# Minibinder design against a Chryseobacterium IPExxxVDY family protein

The target is an IPExxxVDY family protein from the Chryseobacterium group, possibly a single domain of it.

Target sequence: MKTKKLFLEEEEEENLNLGLLRLAQDLPAHELFFKINLLNSFKFTRIIDLVVQGTFFQYNFARFQAYHHLDKNCLQIISNKSEVSYKIKEQKELFNSETEMAYIFEELPDVDYLIKTSDYIDDFSLILLPENSAFNIQTFSLSSTNERYQLIKYYE

Starting binder sequence: MKYFEIDIDGVEYDIEYKSDDEASVSTDDSEASLKVENGSYKDSSSDGNFMLLLENDDFYIAEFENDVLITIYKEDGEIRIKIKKA

A model of the two together, with the target as the first chain:
């Protein structure tokens, strides 16, 4: 294998640059997004959930979307934890109660929200957050080979 | 089902509580509604002036032109409304 070749000519599917938002306090979504909307020129609204079908449960992940008209950039904030698990089949037995959480990224259980944008950005601090509400947004590069790539990038 | 009419700075808001899973809001210029079925939003609409959420059994309606947060909640079996301006 030679590693000295430049990546020229034909672009492969590029990595998806995500923001990882970790809350520093217990903020319900209505409080968080009301405050975000007060601080920013763009306004987030709740849109249709990101739905993942499991074998016995449907997992719904809340999504919030804002449109930044000046930059023509669509900003989407997606919960990393499912809101409520709904059975797609009969109820399980009482002893086997529902899984409490499904995560989009199980390896990142401390992340509350994922941030994606329609145009690439490398600095998520342009989204102003309420004072003392969250840690600095971490930039995370998601490989196009990751199993979650299609789900996050192309979910409509 | 419960209906509220409120006036904030000359703007009339018509707010309807239809059920524990469905609510709507309108003004002369804008409207939004939320229906939640099995935790998923259904038939929800927004023209970008409102954000509606159902969270912890309460409805939250954020209106962006006047920076108003309206909460529909239950207290002692009655449906009530609370208004907060930013």
């Amino acid at each position: 294998m030679k590693t000295k070749k430049l990546f020229l000519e034909e672009e492969e599917e590029e990595n998806l640059n995500l923001g990882l938002l970790r809350l520093a306090q217990d903020l319900p979504a209505h409080e968080l997004f009301f405050k975000i909307n007060l601080l920013n020129s763009f306004k987030f609204t709740r849109i249709i959930d990101l739905v993942v079908q499991g074998t016995f449960f449907q997992y719904n992940f809340a999504r919030f979307q804002a449109y930044h008209h000046l930059d023509k950039n669509c900003l989407q904030i997606i919960s990393n934890k499912s809101e409520v698990s709904y059975k797609i089949k009969e109820q399980k037995e009482l002893f086997n109660s529902e899984t409490e959480m499904a995560y989009i990224f199980e390896e990142l259980p401390d992340v509350d929200y994922l941030i994606k944008t329609s145009d690439y950005i490398d600095d998520f601090s342009l989204i102003l957050l309420p004072e003392n509400s969250a840690f600095n947004i971490q930039t995370f590069s998601l490989s196009s080979t990751n199993e979650r790539y299609q789900l996050i990038k192309y979910y409509e | 089902m419960k209906y509220f009419e409120i006036d904030i700075d000359g703007v009339e808001y018509d707010i309807e509580y239809k059920s524990d899973d469905e609510a709507s809001v309108s003004t002369d210029d804008s409207e939004a509604s939320l229906k939640v079925e099995n935790g998923s939003y259904k038939d929800s609409s927004s023209d970008g002036n409102f954000m509606l959420l159902l969270e912890n059994d309460d409805f939250y309606i954020a209106e962006f032109e006047n920076d108003v947060l309206i909460t529909i909640y239950k207290e002692d079996g009655e449906i009530r409304i609370k208004i907060k301006k930013a």

All structures and outcomes here come from computation, and no affinity has been measured.

## The flanks near target D49 and L38

The first mutant is S40Y/V68T/A86L. In the starting binder, S40 grazes target D49, Q58 and N60, V68 grazes target F34, and the C-terminal A86 rests against target L38. Predicted affinity decreases sharply. No reliable bound structure emerges, so crowding by the larger tyrosine or leucine is only a possible explanation.

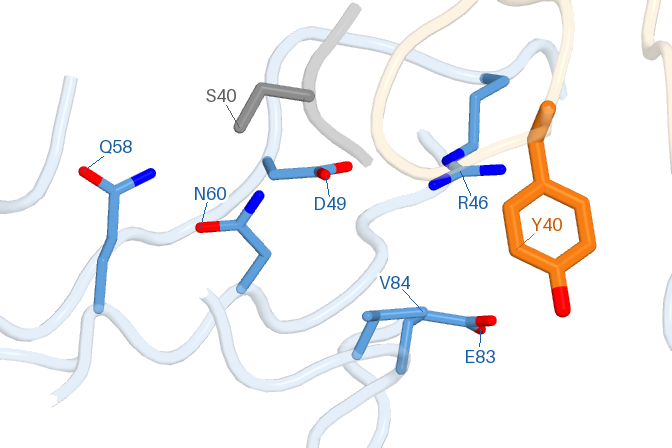
S40Y near target R46, D49, Q58 and N60, with the mutant overlaid on the earlier pose, the old side chain gray, the new one orange and target residues blue. In every panel, a dashed line is a polar contact in that particular model; some don't hold up in repeat predictions, and the text doesn't count them.

S40D/D58N/D67R also begins from the starting binder, where S40 is marginal, D58 has no stable contact and D67 lies against target L38. Predicted binding is improved, and this mutant becomes the template. Neither D40 nor N58 holds a steady contact, while R67 stays on L38. Binder F64 gains target F34 but loses T45, and binder E55 and A86 leave target P28 and L38, respectively. Arginine's long aliphatic stem may suit a leucine neighbor better than aspartate does, though its contribution is not isolated.

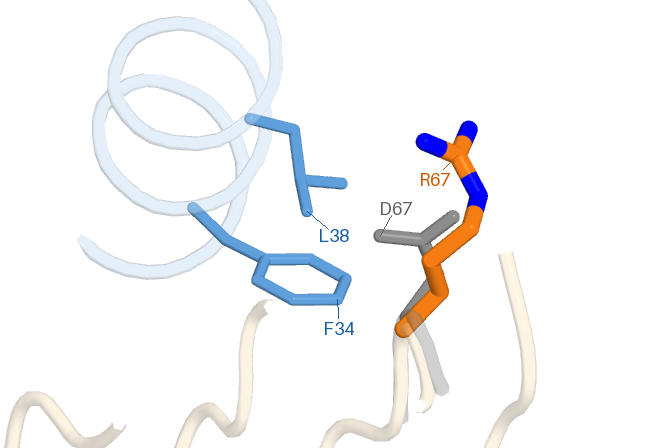
D67R beside target F34 and L38, with the old binder overlaid on the new pose.

## The helical surface from target H30 to L38

A62V/E63R alters adjacent strand residues of the binder: A62 sits against target F34, which E63 only brushes. The mutant comes out far behind in the prediction, and its placement is uncertain. A branched valine may not fit where a methyl group meets the ring, but the charge reversal at 63 could also matter.

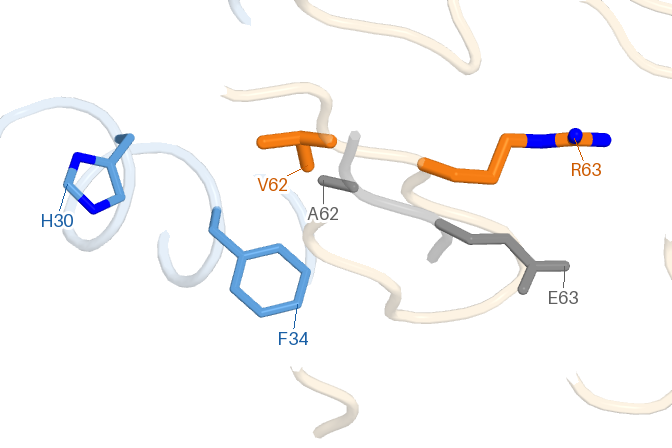
A62V and E63R with target H30 and F34.

In L53Q/A86V, the binder's strand residue L53 starts out touching target H30, R46 and F64, and A86 touches target F34. Predicted affinity is much lower. V86 keeps F34, but Q53 retains only H30. A polar amide is probably a poor replacement for leucine in a spot bordered by aromatic rings.

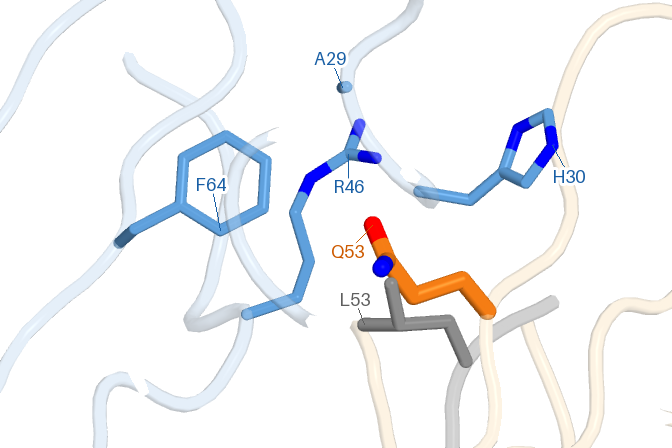
L53Q among target A29, H30, R46 and F64.

Next is A62M/F64D/R67P. Binder A62 contacts target F34, the binder's loop residue F64 spans target F34, N37, L38 and K43, and R67 meets L38. Predicted binding is greatly reduced. M62 and P67 keep their partners, and binder E55 and A86 regain target P28 and L38. D64 forms a salt bridge with K43 but gives up the rest of the phenylalanine's contacts. That lost coverage may contribute, as may proline, which lacks the backbone NH that strands use for pairing.

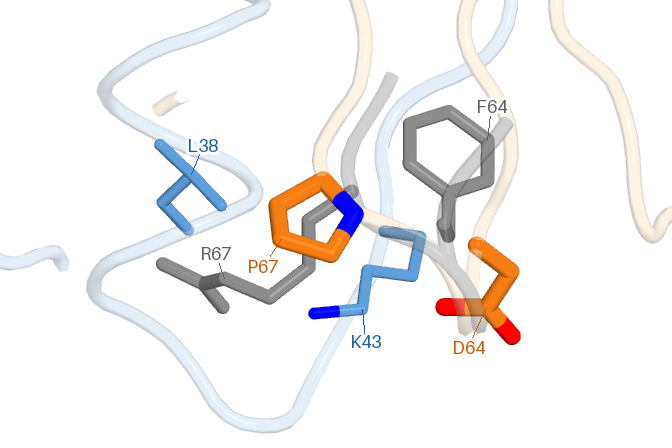
F64D and R67P near target L38 and K43, with the old binder overlaid on the new pose.

M51W/R67K replaces the binder's strand residue M51, which leans on target F33, and R67, which leans on L38. Predicted affinity falls steeply. W51 reaches both F33 and F34 and hydrogen bonds to the backbone of target F44, while binder L54 gains a backbone hydrogen bond to target R46. However, K67 leaves L38 and only skims F34, and binder L69 loses F34. The bulky indole may win its own contacts at the expense of the surrounding fit.

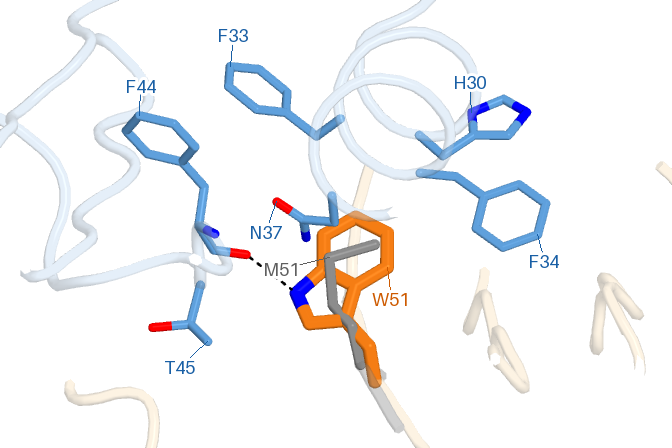
M51W with target H30, F33, F34, N37, F44 and T45.

## The binder's termini and the patch around target K43

M1S/R80K changes the binder's N-terminal residue and a strand residue, neither in steady contact with the target. Predicted affinity increases, so both substitutions join the template. S1 and K80 make no lasting target contact either, and the interface offers no explanation for the gain.

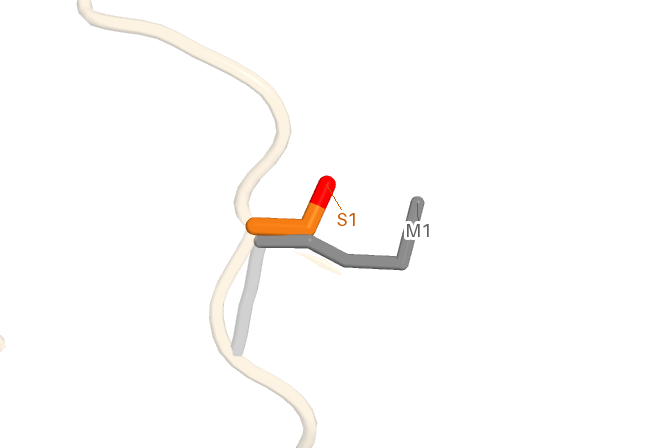
M1S, with no target residue close enough to be drawn.

M51I/F64E/A86Y involves binder M51 on target F33, binder F64 across target F34, N37, L38 and K43, and binder A86 on F34. This mutant comes out ahead in the prediction and is the new template. I51 trades F33 for F34, N37 and K43. E64 touches L38 and K43 and makes a salt bridge to the lysine, while Y86 covers F34 and L38. Elsewhere, binder D43 gains contact and a hydrogen bond with target T45, binder L53 reaches F34, and binder D40 loses a contact with target I48.

The substitutions may be complementary, with isoleucine and tyrosine covering surface that the phenylalanine vacates. Aspartate at 64 makes the same salt bridge in a mutant that fares badly, so the charge pair alone does not guarantee a gain.

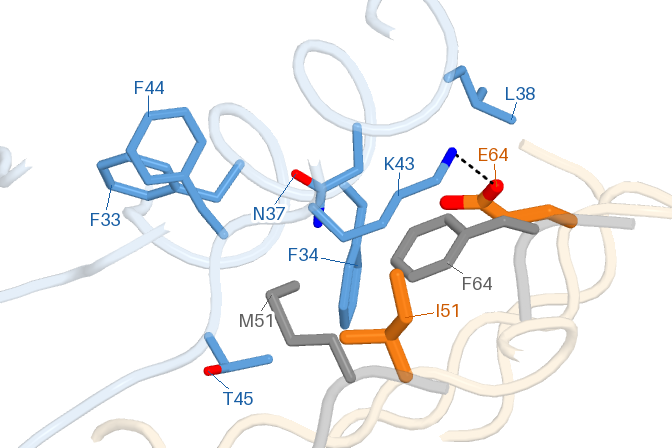
M51I and F64E with target F33, F34, N37, L38, K43, F44 and T45.

## Target H30 and the loop from K43 to D49

L53M/L54E/Y60G falls on two strands of the binder. L53 nestles among target H30, F34, T45 and R46, L54 makes a backbone hydrogen bond to R46, and Y60 lies against H30 and F34. Predicted affinity is far lower, with no dependable pose. Glycine removes the whole aromatic side chain and tends to destabilize strands, and either effect could contribute.

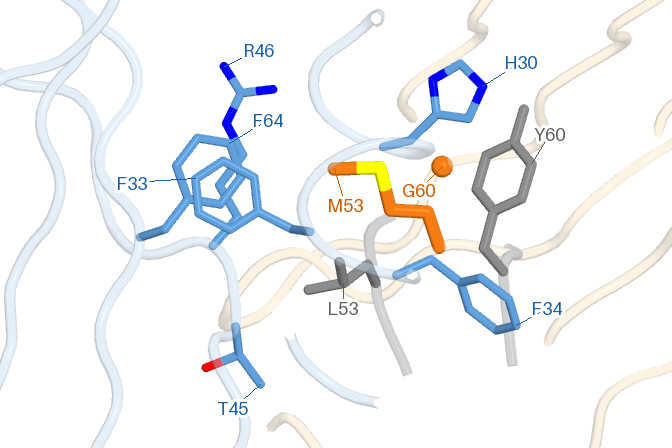
L53M and Y60G near target H30, F33, F34, T45, R46 and F64.

L53V/L54Y/E55Q changes L53 and L54 again, along with binder E55. That glutamate touches target P28 and A29 and hydrogen bonds to H30 and to the backbone of A29 and H30. Predicted binding is strongly reduced, and the model cannot place the binder with confidence. Valine has less reach than leucine, and neutral glutamine is probably a weaker partner than a carboxylate for backbone NH groups at the start of a helix.

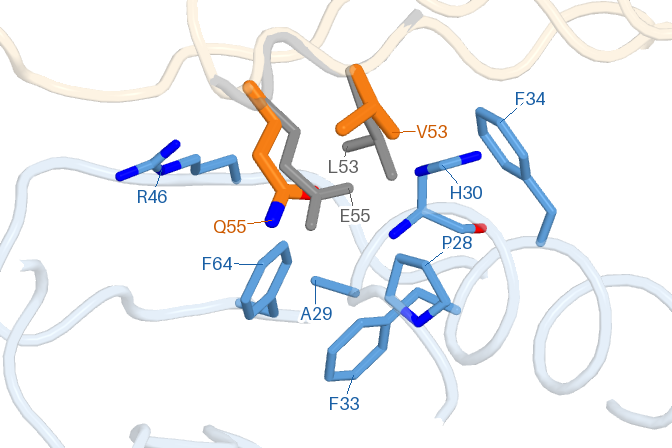
E55Q and L53V near target P28, A29, H30, F34 and R46, with the mutant overlaid on the earlier pose.

D43L/E64L/R67L puts leucine at three charged binder positions. D43 hydrogen bonds to target T45, E64 touches target L38 and pairs with K43, and R67 rests on L38. A large decrease in predicted affinity follows. L43 still meets T45, L64 contacts F34, N37 and K43, and L67 stays on L38, but the hydrogen bond and salt bridge are gone. Binder I51 also loses target F34 and K43, and binder L53 loses F34. Added hydrophobicity apparently cannot make up for the lost polar pairing and disturbed packing.

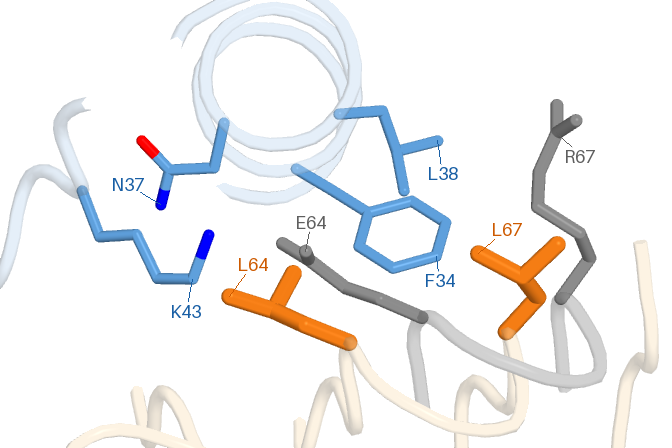
E64L and R67L beside target F34, N37, L38 and K43.

E55N/Y60Q substitutes amides for binder E55, with its hydrogen bonds to target A29 and H30, and binder Y60, which contacts H30 and F34. The prediction puts this mutant far behind and yields no trustworthy complex. Asparagine lacks glutamate's length and charge, and glutamine offers no ring, so both ways of holding H30 may suffer together.

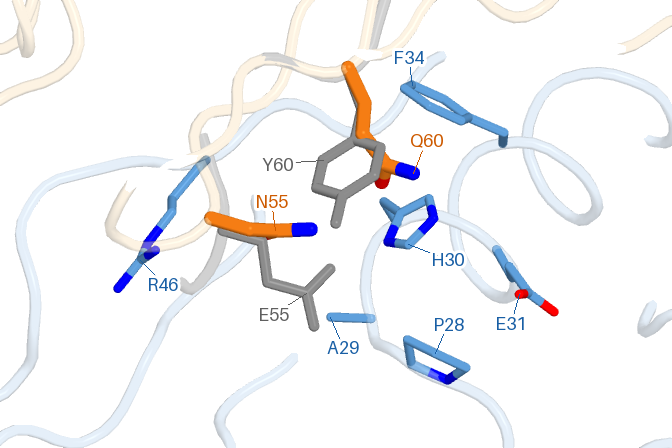
E55N and Y60Q near target P28, A29, H30, F34 and R46, with the mutant overlaid on the earlier pose.

## The aromatic contacts at target H30, F34 and R46

Y60K/Y86L exchanges two binder tyrosines, Y60 against target H30 and F34, and Y86 against F34 and L38. Predicted affinity drops a long way, and the binding mode is unresolved. Both aromatic neighbors of F34 on the binder are removed at once, and lysine and leucine probably cannot reproduce their flat contact surfaces.

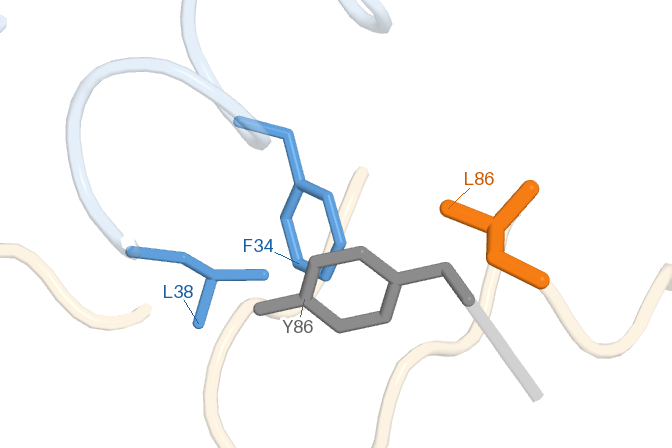
Y86L with target F34 and L38.

In Y41L/Y60W/L69V, the binder's original Y41 hydrogen bonds to target R46 and lies along R46, I47 and I48. Binder Y60 touches H30 and F34, and binder L69 touches F34. Predicted binding is much reduced, with no convincing pose. Leucine cannot supply tyrosine's side-chain hydrogen bond, valine may fall short of F34, and tryptophan may be too large. Keeping a ring at 60 is not enough in this combination.

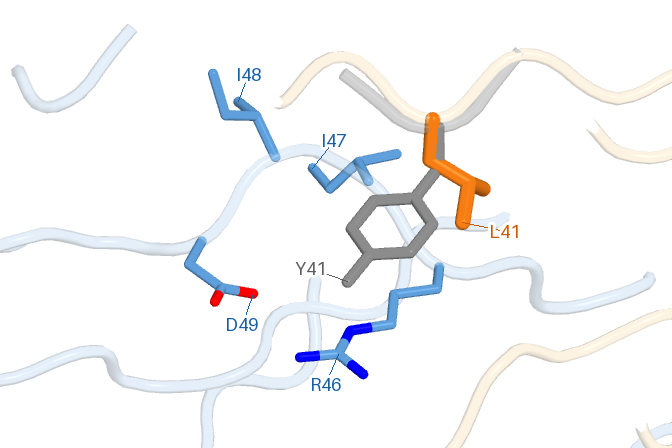
Y41L beside target R46, I47, I48 and D49, with the mutant overlaid on the earlier pose.

D43A/L53F/E55K replaces the binder's hydrogen-bonding partner for target T45, its leucine among target H30, F34, T45 and R46, and its glutamate at target P28 to H30. Predicted affinity is far lower, and no firm placement results. Lysine cannot accept hydrogen bonds through its side chain as E55 does, alanine has no polar group for T45, and phenylalanine may overfill the leucine's space.

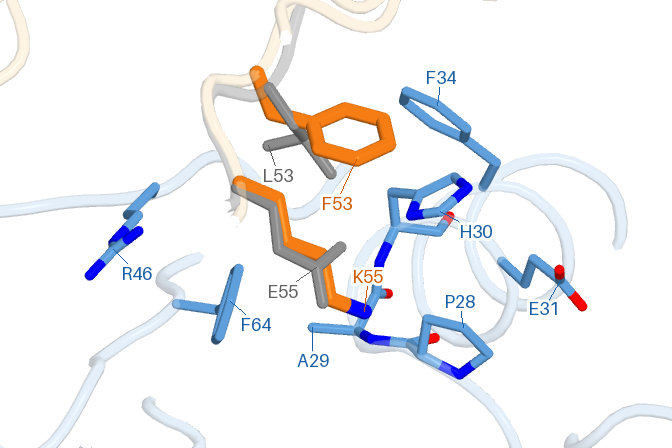
L53F and E55K near target P28, A29, H30, F34, R46 and F64, with the mutant overlaid on the earlier pose.

G39V/Y60I changes the binder's loop residue G39, in faint contact with target I48 and D49, and Y60, against H30 and F34. It comes out far behind in the prediction, without a credible bound structure. Isoleucine is hydrophobic but may lack the shape needed at 60. Valine could also strain a loop conformation that glycine allows.

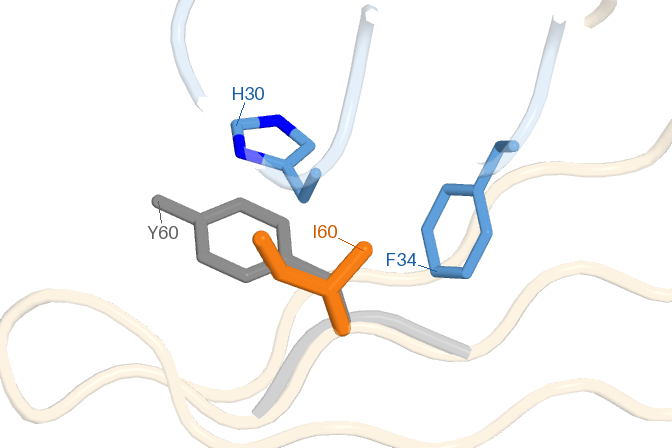
Y60I near target H30 and F34, with the mutant overlaid on the earlier pose.

## The whole interface

The best design is the template carrying M1S/S40D/M51I/D58N/F64E/D67R/R80K/A86Y. Its predicted affinity is much higher than that of the starting binder, and its interface is modelled with confidence.

Final binder sequence: SKYFEIDIDGVEYDIEYKSDDEASVSTDDSEASLKVENGDYKDSSSDGNFILLLENDNFYIAEEENRVLITIYKEDGEIKIKIKKY

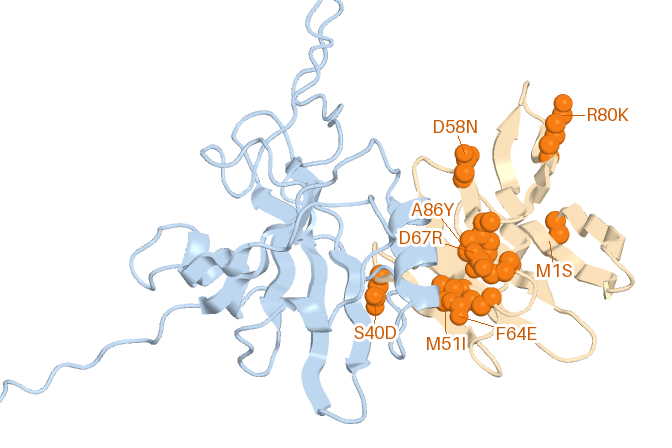
The final complex, with the target pale blue, the binder pale orange and side chains that differ from the start as orange spheres.

Every mutant combines substitutions, so preferences at single positions are inferences. The predictions favor a close-fitting nonpolar surface around target F34, supplied by binder I51, L53, Y60, A62, L69 and Y86. That means medium aliphatic side chains at 51, 53 and 69, a small one at 62, and tyrosines at 60 and 86. Every mutant that replaces L53, Y60 or A62 falls far behind in the prediction.

Around that center, the predictions favor matched polar groups. Binder E55 offers a carboxylate to target A29 and H30, D43 hydrogen bonds to target T45, and E64 pairs with target K43 when accompanied by I51 and Y86. Target R46 takes hydrogen bonds from binder Y41 and the backbone of L54, and binder R67 lies against target L38.

They argue against tryptophan at binder position 51, loss of the charge at 55, shrinking or removing the tyrosines, and swapping the charged rim for leucines. An added hydrogen bond or salt bridge appears to help predicted binding only when the surrounding fit holds.